Mutations in an antibody Fv designed against a glyoxalase-like protein

Target, a glyoxalase-like domain-containing protein from Actinomycetota: MTTLWTLGCDAADPHRLAAFWALALGYVPEPGYDEPDGASIVDPEGRAPAISFLRVPEPKTAKNRMHVDVRVGSEPAIRVKVAELEAAGATFVRDHRYGPDLSHVVMLDPEGNEFCVA

Starting Fv: VH: EVQLVQSGAEVKKPGASVKVSCKASGYTYRNDYAHWVRQAPGQGLEWIGGILLNYPWTKYRQKFQGRVTMTADTSTSTVYMELSSLRSEDTAVYYCARDEYIRVGGRRRNTYSVWGQGTLVTVSS VL: DVQVTQSPSSLSASVGDRVTITCRSSQSLIDNRGNNRLSWYLHKPGKAPQLLIYEASNRGSGVPDRFSGSGSGTDFTLTISSLQPEDFATYYCMQHRFLSLTFGQGTKVEIK

Folding the sequences together gives this model.
């Protein structure tokens, strides 16, 4: 039996950031969660951990020491996801290749948090 | 007080479609699942699928995939389930169900305590 | 899909009897917030299912205290401490940790 866990994210705008990550992961707003200073998103299939967002006054001042990987598998799927996320407010940073093979793309979410599409 | 009121009984021929409605009153939440469950004569309860209100998400049990469509009209607080290509084995009472959220010890808990009265759909020649 | 198995499938009992129904899940029903996502329902022909127990052990609103639920994770029990005439019905457990939602096959409680 493994320990249950969830991801908590500090945010300047928790509702906007939650909407972005719901799109990124295929998550949905948590039913019954309606707080002015927080948001929660869940895997509608119930398998992956919930992610919550809490409004905090502190700005981001350094690179993330932990980040989410959005796993889509193939290079064509990565390119489609990156375009989708850019349209939703993400910023492309760079890609990484091992030889001819695309490994992942580094992006920033709407609040400047680093993450990867792979 | 939360209530779900479903549309009336239907008699259909094989190959037709049926659309059952479920109107809610008393709800305060926008982000809520609505589920459809049926019981055929002599059988247990069977989940058909679910829809999230005010968000573009549905999930159907695989055996109904391709024959069922669930939609919501948030302006009238009504969800719909349409089942096409009806067969005699689709004869059943169809229920809608929704979450009710309560606070217990500082936590929100859902109960799945709110069910519609049921809609009998009879498929016969 | 997560398998949910009820036992027994049917039983005969008299008014005043203690009745125990079990429900076993193929996977843990404890969600990421620590709640057991298992409910118990009473169902009579021609009526909507009636919630008895939510989150494994909590009675629904207006449910008599003769109904109690226990268990966690994969093994759950519904107990009726003293069966009343209105309790002759079919009982279902339902898991709502995972989609698809799944019900036990039902337990028919009949008058002896």
């Amino acid at each position: 039996m493994t320990t249950l866990w969830t991801l908590g994210c500090d945010a300047a705008d928790p509702h906007r950031l939650a909407a972005f990550w719901a799109l990124a992961l295929g998550y949905v707003p948590e039913p019954g969660y309606d707080e002015p200073d927080g948001a929660s998103i869940v895997d509608p299939e119930g398998r992956a951990p919930a992610i919550s967002f809490l409004r905090v006054p502190e700005p981001k001042t350094a690179k993330n020491r932990m980040h989410v990987d959005v796993r889509v598998g193939s290079e064509p799927a990565i390119r489609v996801k990156v375009a989708e996320l850019e349209a939703a407010g993400a910023t492309f940073v760079r890609d990484h290749r091992y030889g001819p093979d695309l490994s992942h793309v580094v992006m920033l979410d709407p609040e400047g948090n680093e993450f990867c599409v792979a | 007080e939360v209530q779900l009121v479903q549309s009336g009984a239907e008699v259909k021929k094989p190959g037709a479609s049926v659309k059952v409605s479920c109107k809610a009153s008393g709800y305060t939440y926008r982000n809520d699942y609505a589920h459809w469950v049926r019981q055929a004569p002599g059988q247990g309860l069977e989940w058909i699928g679910g829809i999230l209100l005010n968000y573009p998400w549905t999930k159907y049990r695989q055996k109904f995939q391709g024959r069922v469509t669930m939609t919501a009209d948030t302006s009238t607080s009504t969800v719909y389930m349409e089942l096409s290509s009806l067969r005699s084995e689709d004869t059943a009472v169809y229920y809608c169900a929704r979450d009710e959220y309560i606070r217990v010890g500082g936590r929100r808990r859902n109960t799945y305590s709110v069910w519609g009265q049921g809609t009998l759909v009879t498929v016969s020649s | 899909d997560v398998q949910v198995t009820q036992s027994p499938s049917s039983l005969s009992a008299s008014v005043g009897d203690r009745v125990t129904i079990t429900c076993r899940s193929s996977q843990s029903l404890i969600d990421n917030r620590g709640n057991n996502r298992l409910s118990w329902y009473l169902h009579k022909p021609g009526k909507a299912p009636q919630l008895l127990i939510y989150e494994a052990s909590n009675r629904g609103s207006g449910v008599p205290d003769r109904f109690s639920g226990s268990g966690s994770g994969t093994d759950f029990t519904l107990t009726i401490s003293s069966l009343q005439p209105e309790d002759f019905a079919t009982y279902y457990c339902m898991q709502h940790r995972f989609l698809s939602l799944t019900f036990g096959q039902g337990t028919k409680v009949e008058i002896k």

Binder residues are labelled HC (heavy chain) or LC (light chain), and unlabelled residues belong to the target. Numbering is sequential along each chain and follows no antibody scheme. All structures and outcomes here are computed predictions, plausible but untested by experiment.

The site consists mainly of two loop segments, V28–E35 and P44–R47. Heavy-chain aromatics cover V28, P29, P31 and G32, while CDR-L3 lies against the second segment. HC K59, HC R103 and LC R33 form salt bridges with E45, E35 and E30, respectively. Each design is compared with the working design, the best so far, which is initially the starting Fv.

1. HC Y101L with LC R33A is computed to be strongly unfavorable. The tyrosine rests on P31 and G32, and the arginine pairs with E30 and hydrogen-bonds to S40. Alanine cannot supply those polar bonds, but the mutant has no reliable pose, and the two effects cannot be separated.

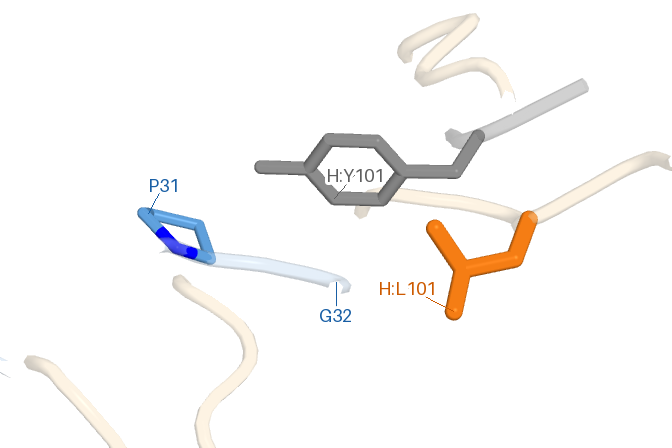
HC Y101L beside P31 and G32, with the old side chain gray, the new one orange and target residues blue. The close-ups each come from a single predicted structure, whose polar contacts are dashed; only those that persist from model to model count as bonds in the text.

2. With HC K59H, HC Y101V and LC R97T, the modelled interface deteriorates. Valine keeps G32 but releases P31, and replacing the long basic residues removes the E45 salt bridge and the hydrogen bond to the G46 backbone. These losses may outweigh new CDR-H1 contacts with P29, Y33 and D34.

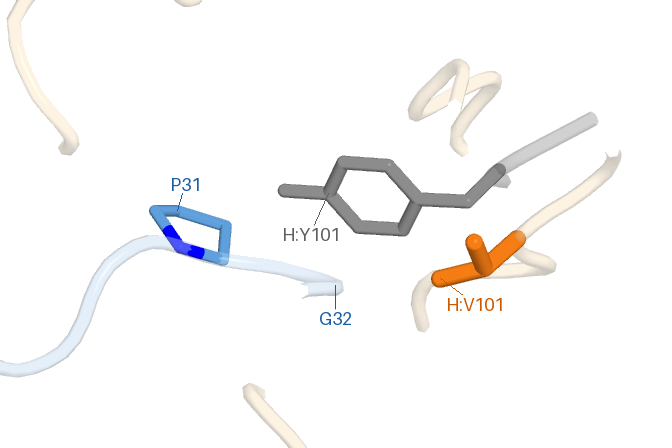
HC Y101V beside P31 and G32.

3. HC Y101M alone is expected to reduce affinity. Flexible methionine may be a poor substitute for the ring on P31 and G32, although the binder's placement is too uncertain to show this.

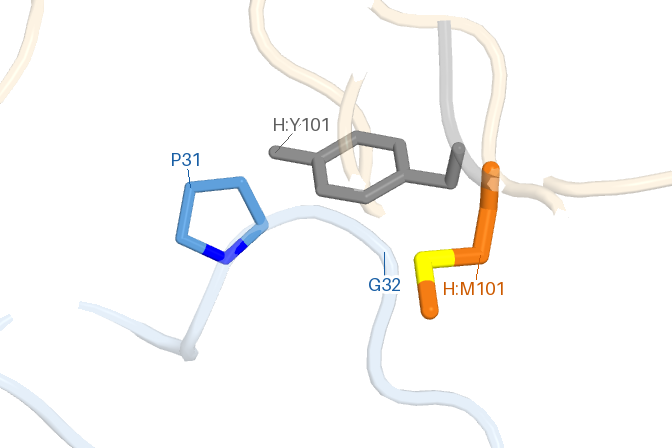
HC Y101M beside P31 and G32.

4. HC Y101V with HC N110L improves the modelled interface, and both enter the working design. Valine sits on G32, while leucine grazes P31 and G32, where asparagine has no stable contact. HC R30 gains a salt bridge to D34, and HC N31 engages P29 and the Y33 backbone, though some contacts with V28, P44 and G32 disappear. Compact nonpolar residues may suit this proline–glycine stretch, but neither mutation is isolated.

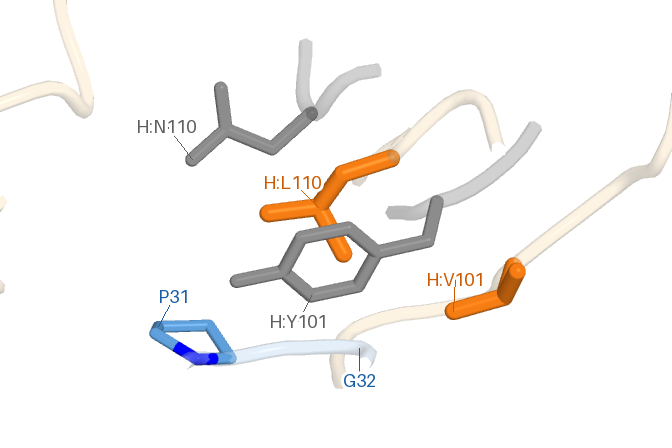
HC Y101V and HC N110L near P31 and G32.

5. HC Y33M with LC F98Q is computed to be unfavorable. Methionine retains P31 but lacks the tyrosine's hydrogen bond to the P29 backbone. Glutamine still meets G46, yet neighboring LC L99 loses P31 and P44. Either loss could contribute.

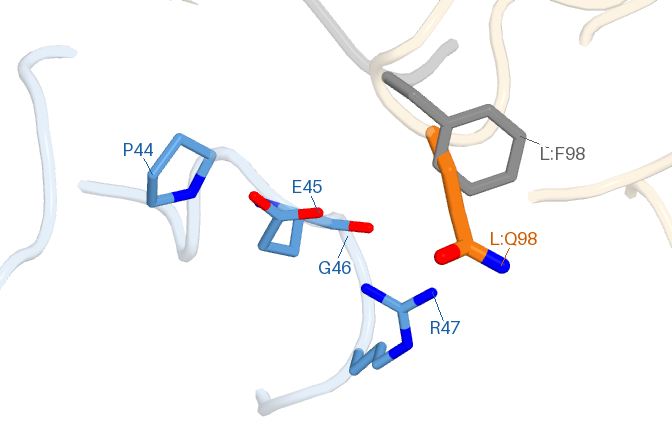
LC F98Q beside P44, E45, G46 and R47.

6. Combining HC Y29S, LC N32D and LC F98Y is expected to reduce affinity. Aspartate exchanges packing on A50 for a bond to its backbone and contact with T6. Serine gives up a faint D34 contact, and the new tyrosine only brushes E45 and G46, so looser packing may be responsible.

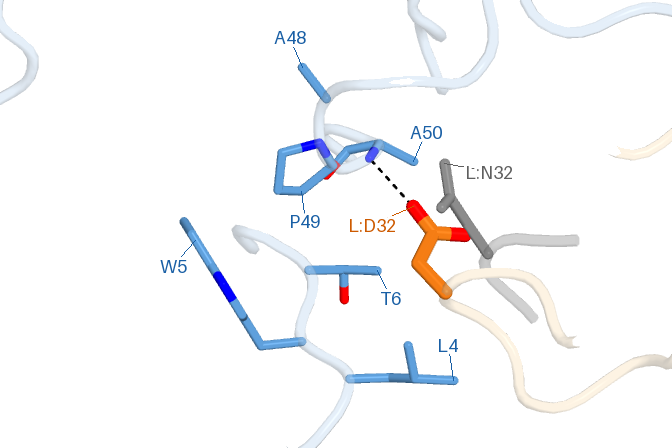
LC N32D among L4–T6 and A48–A50.

7. The combination of HC R108S, LC R33S and LC F98M is computed to be unfavorable. The serines forfeit salt bridges to E35 and E30, packing on Y33 and the S40 hydrogen bond, while LC position 98 moves from G46 to E45. LC R37 picks up E30, apparently without making up for the lost arginines.

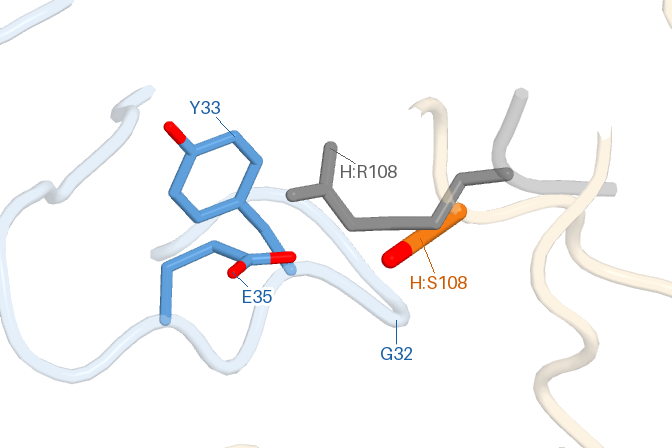
HC R108S near G32, Y33 and E35.

8. LC N32D alone leaves predicted affinity essentially unchanged, and is not retained. Aspartate keeps A50, bonds to its backbone and reaches T6 and P49. Extra contacts at this edge bring no evident benefit.

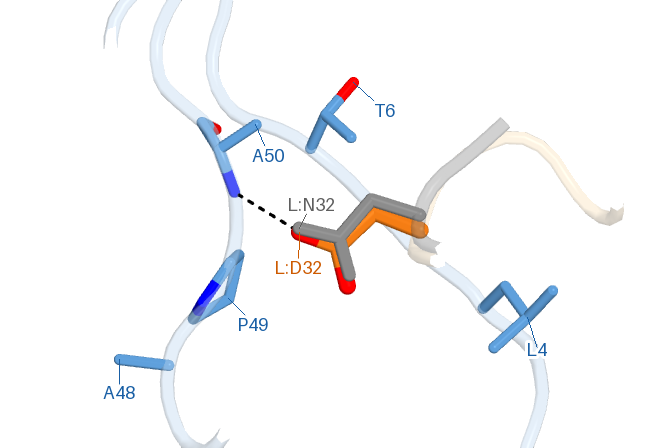
LC N32D near L4, T6 and A48–A50.

9. With HC V101H, the modelled interface deteriorates. Histidine loses the valine's contact with G32, although HC R108 now reaches that residue. The polar ring probably fits this spot less well.

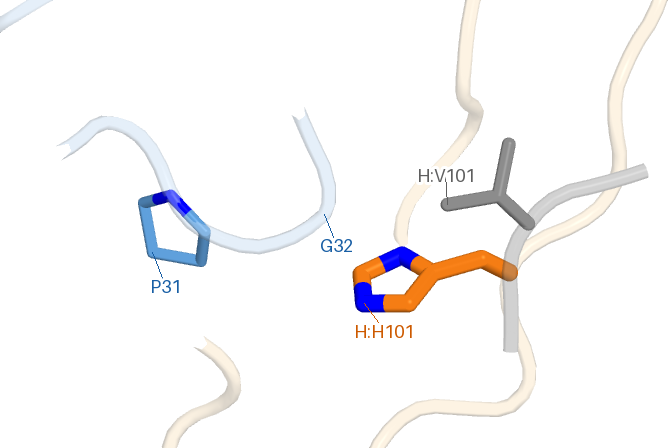
HC V101H beside P31 and G32.

10. HC R30L is computed to be neutral, and the working design stands. Leucine loses packing on H15, along with the salt bridge and backbone hydrogen bond to D34. The contacts do not explain why this is tolerated.

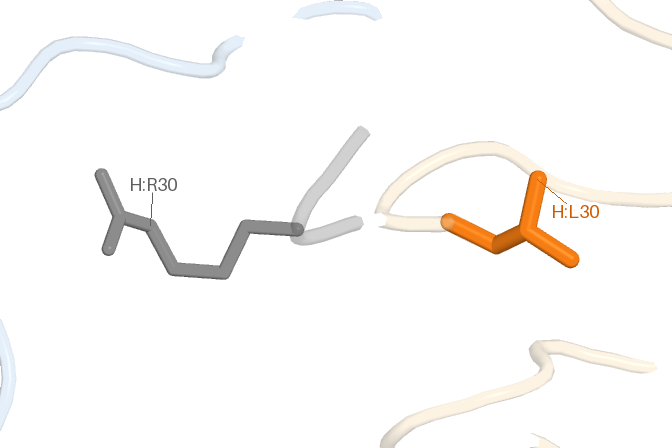
HC R30L, with the old binder laid onto the new pose and no target residue close enough to draw.

11. LC N32W with LC H96N has little expected effect on affinity, and neither is kept. Tryptophan extends from A50 to E30 and V42, while LC position 96 has no stable contact in either form. LC position 32 appears to accept bulk without rewarding it.

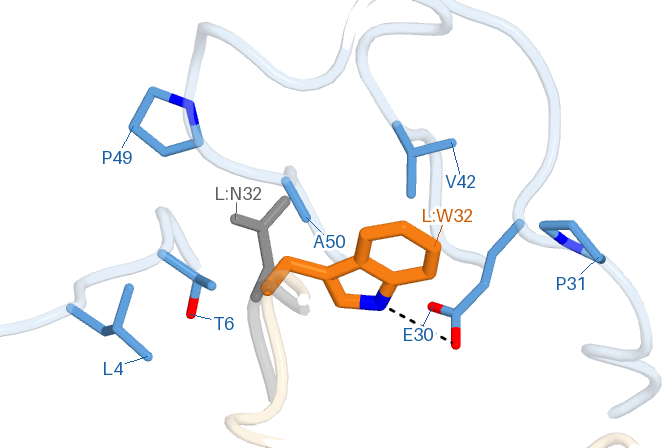
LC N32W with nearby residues including E30, V42 and A50.

12. Together, HC D99N, HC R109H and LC F98Y are expected to enhance affinity, and all are carried forward. Contacts change little: asparagine grazes G32, HC position 109 remains unengaged, tyrosine keeps G46, and HC R30 adds packing on D34. Removing a negative charge near an acidic loop could help, but no single mutation can be credited.

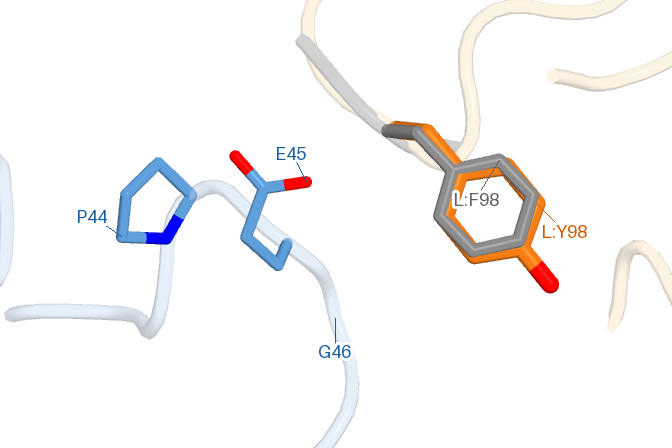
LC F98Y beside P44, E45 and G46.

13. With HC N31F, LC R33L and LC R97S, the modelled interface deteriorates sharply. Phenylalanine keeps P29 but loses hydrogen bonds to the E30 and Y33 backbones, leucine drops the E30 salt bridge, and serine bonds to the backbone of P44 instead of G46. The binder shifts, and HC R30 leaves H15 and D34, suggesting that the original polar contacts help set its orientation.

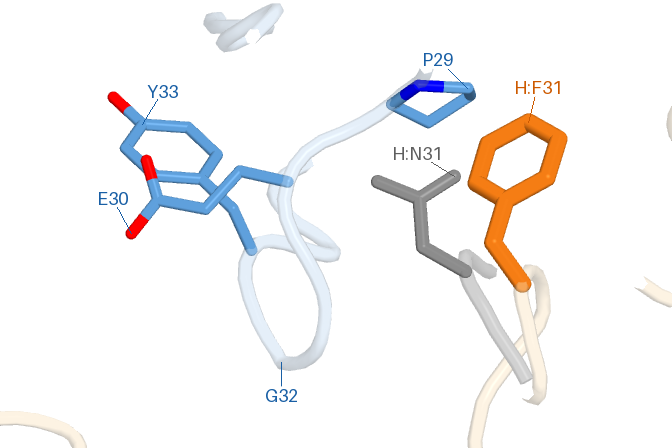
HC N31F among P29, E30, G32 and Y33.

14. HC T28R, HC V101Q and HC L110I are computed to be highly unfavorable as a set. Arginine loses the threonine's slight D34 contact, glutamine only skims G32, D34 and E35, and isoleucine lies on G32 instead of P31. Disrupted nonpolar packing over P31 and G32 is a plausible cause.

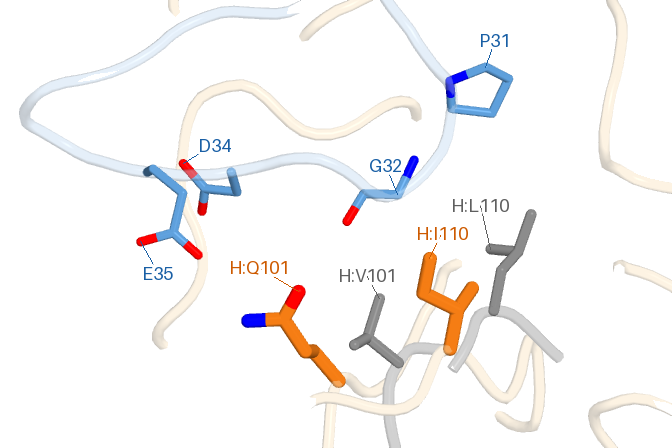
HC L110I and HC V101Q near P31, G32, D34 and E35.

15. HC L53P is computed to be favorable and joins the working design. Neither residue contacts the target consistently, but HC Y29 gains packing on G32 and HC R30 a hydrogen bond to H15. Proline restricts the backbone, so it may act indirectly by shaping CDR-H2 and the adjacent CDR-H1.

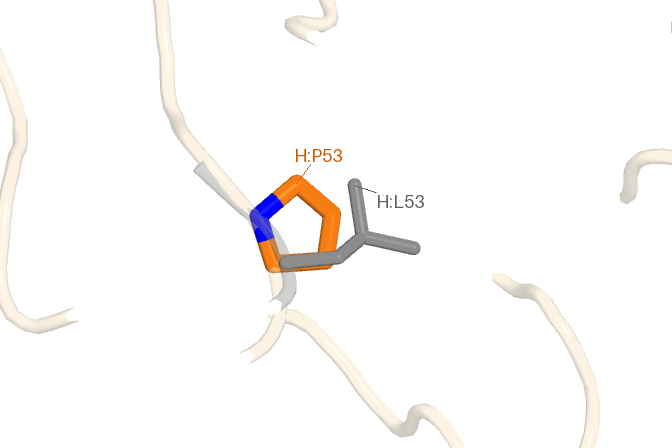
HC L53P, with no target residue close enough to draw.

16. HC R30A with HC N99T is expected to reduce affinity greatly. Alanine loses H15 and D34, and threonine loses a marginal G32 contact. HC Y27 and HC Y29 also release D34, despite gains elsewhere at V28, P44 and E45. Because HC R30L is tolerated in design 10, arginine loss alone is an incomplete explanation; alanine's small size, the second mutation or the changed background may matter.

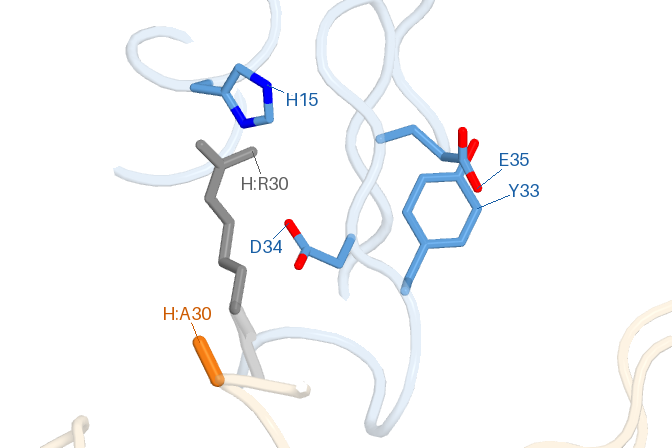
HC R30A near H15, Y33, D34 and E35.

17. HC P53L, HC L110N and LC Y98F restore starting residues, and the modelled interface deteriorates. Packing on P31 fades at HC position 110, phenylalanine keeps E45 but not G46, and CDR-H1 loses contacts with G32 and D34. The last change fits an indirect role for the proline, although the reversions are not separated.

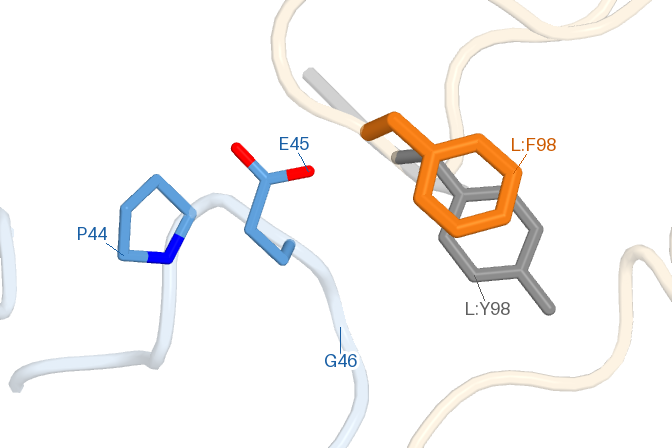
LC Y98F beside P44, E45 and G46.

Design 15 is the best overall, with a confidently modelled interface that is computed to be far more favorable than the starting one. It carries HC L53P, HC D99N, HC Y101V, HC R109H, HC N110L and LC F98Y.

Final Fv: VH: EVQLVQSGAEVKKPGASVKVSCKASGYTYRNDYAHWVRQAPGQGLEWIGGILPNYPWTKYRQKFQGRVTMTADTSTSTVYMELSSLRSEDTAVYYCARNEVIRVGGRRHLTYSVWGQGTLVTVSS VL: DVQVTQSPSSLSASVGDRVTITCRSSQSLIDNRGNNRLSWYLHKPGKAPQLLIYEASNRGSGVPDRFSGSGSGTDFTLTISSLQPEDFATYYCMQHRYLSLTFGQGTKVEIK

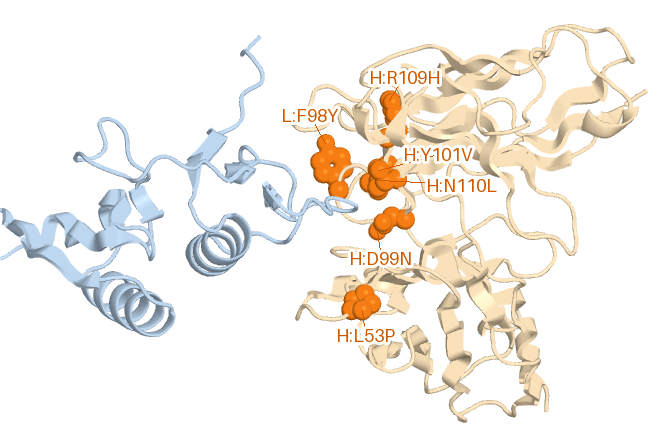
The final complex, with the target pale blue, the binder pale orange and side chains that differ from the start as orange spheres.

Against this target, the predictions favor close nonpolar packing along V28–G32. HC V101 and HC L110, adopted as a pair, cover G32 and P31, while HC L52, HC Y55 and HC W57 cover V28 and P29. Side chains that hydrogen-bond to the loop's backbone, such as HC N31 and HC Y33, complement this packing. CDR-H1 also engages H15 and D34, apparently helped by proline at HC position 53.

Around this core, the predictions favor keeping arginines: LC R33 at E30, HC R103 and HC R108 at E35, and LC R97 at the G46 backbone, with an aromatic residue beside it at LC position 98. These preferences rest on modelled contacts and combined mutations. The changes to avoid are polar or flexible replacements at HC position 101, and combinations that strip salt bridges or backbone hydrogen bonds. Adding contacts through LC position 32 offers little predicted gain.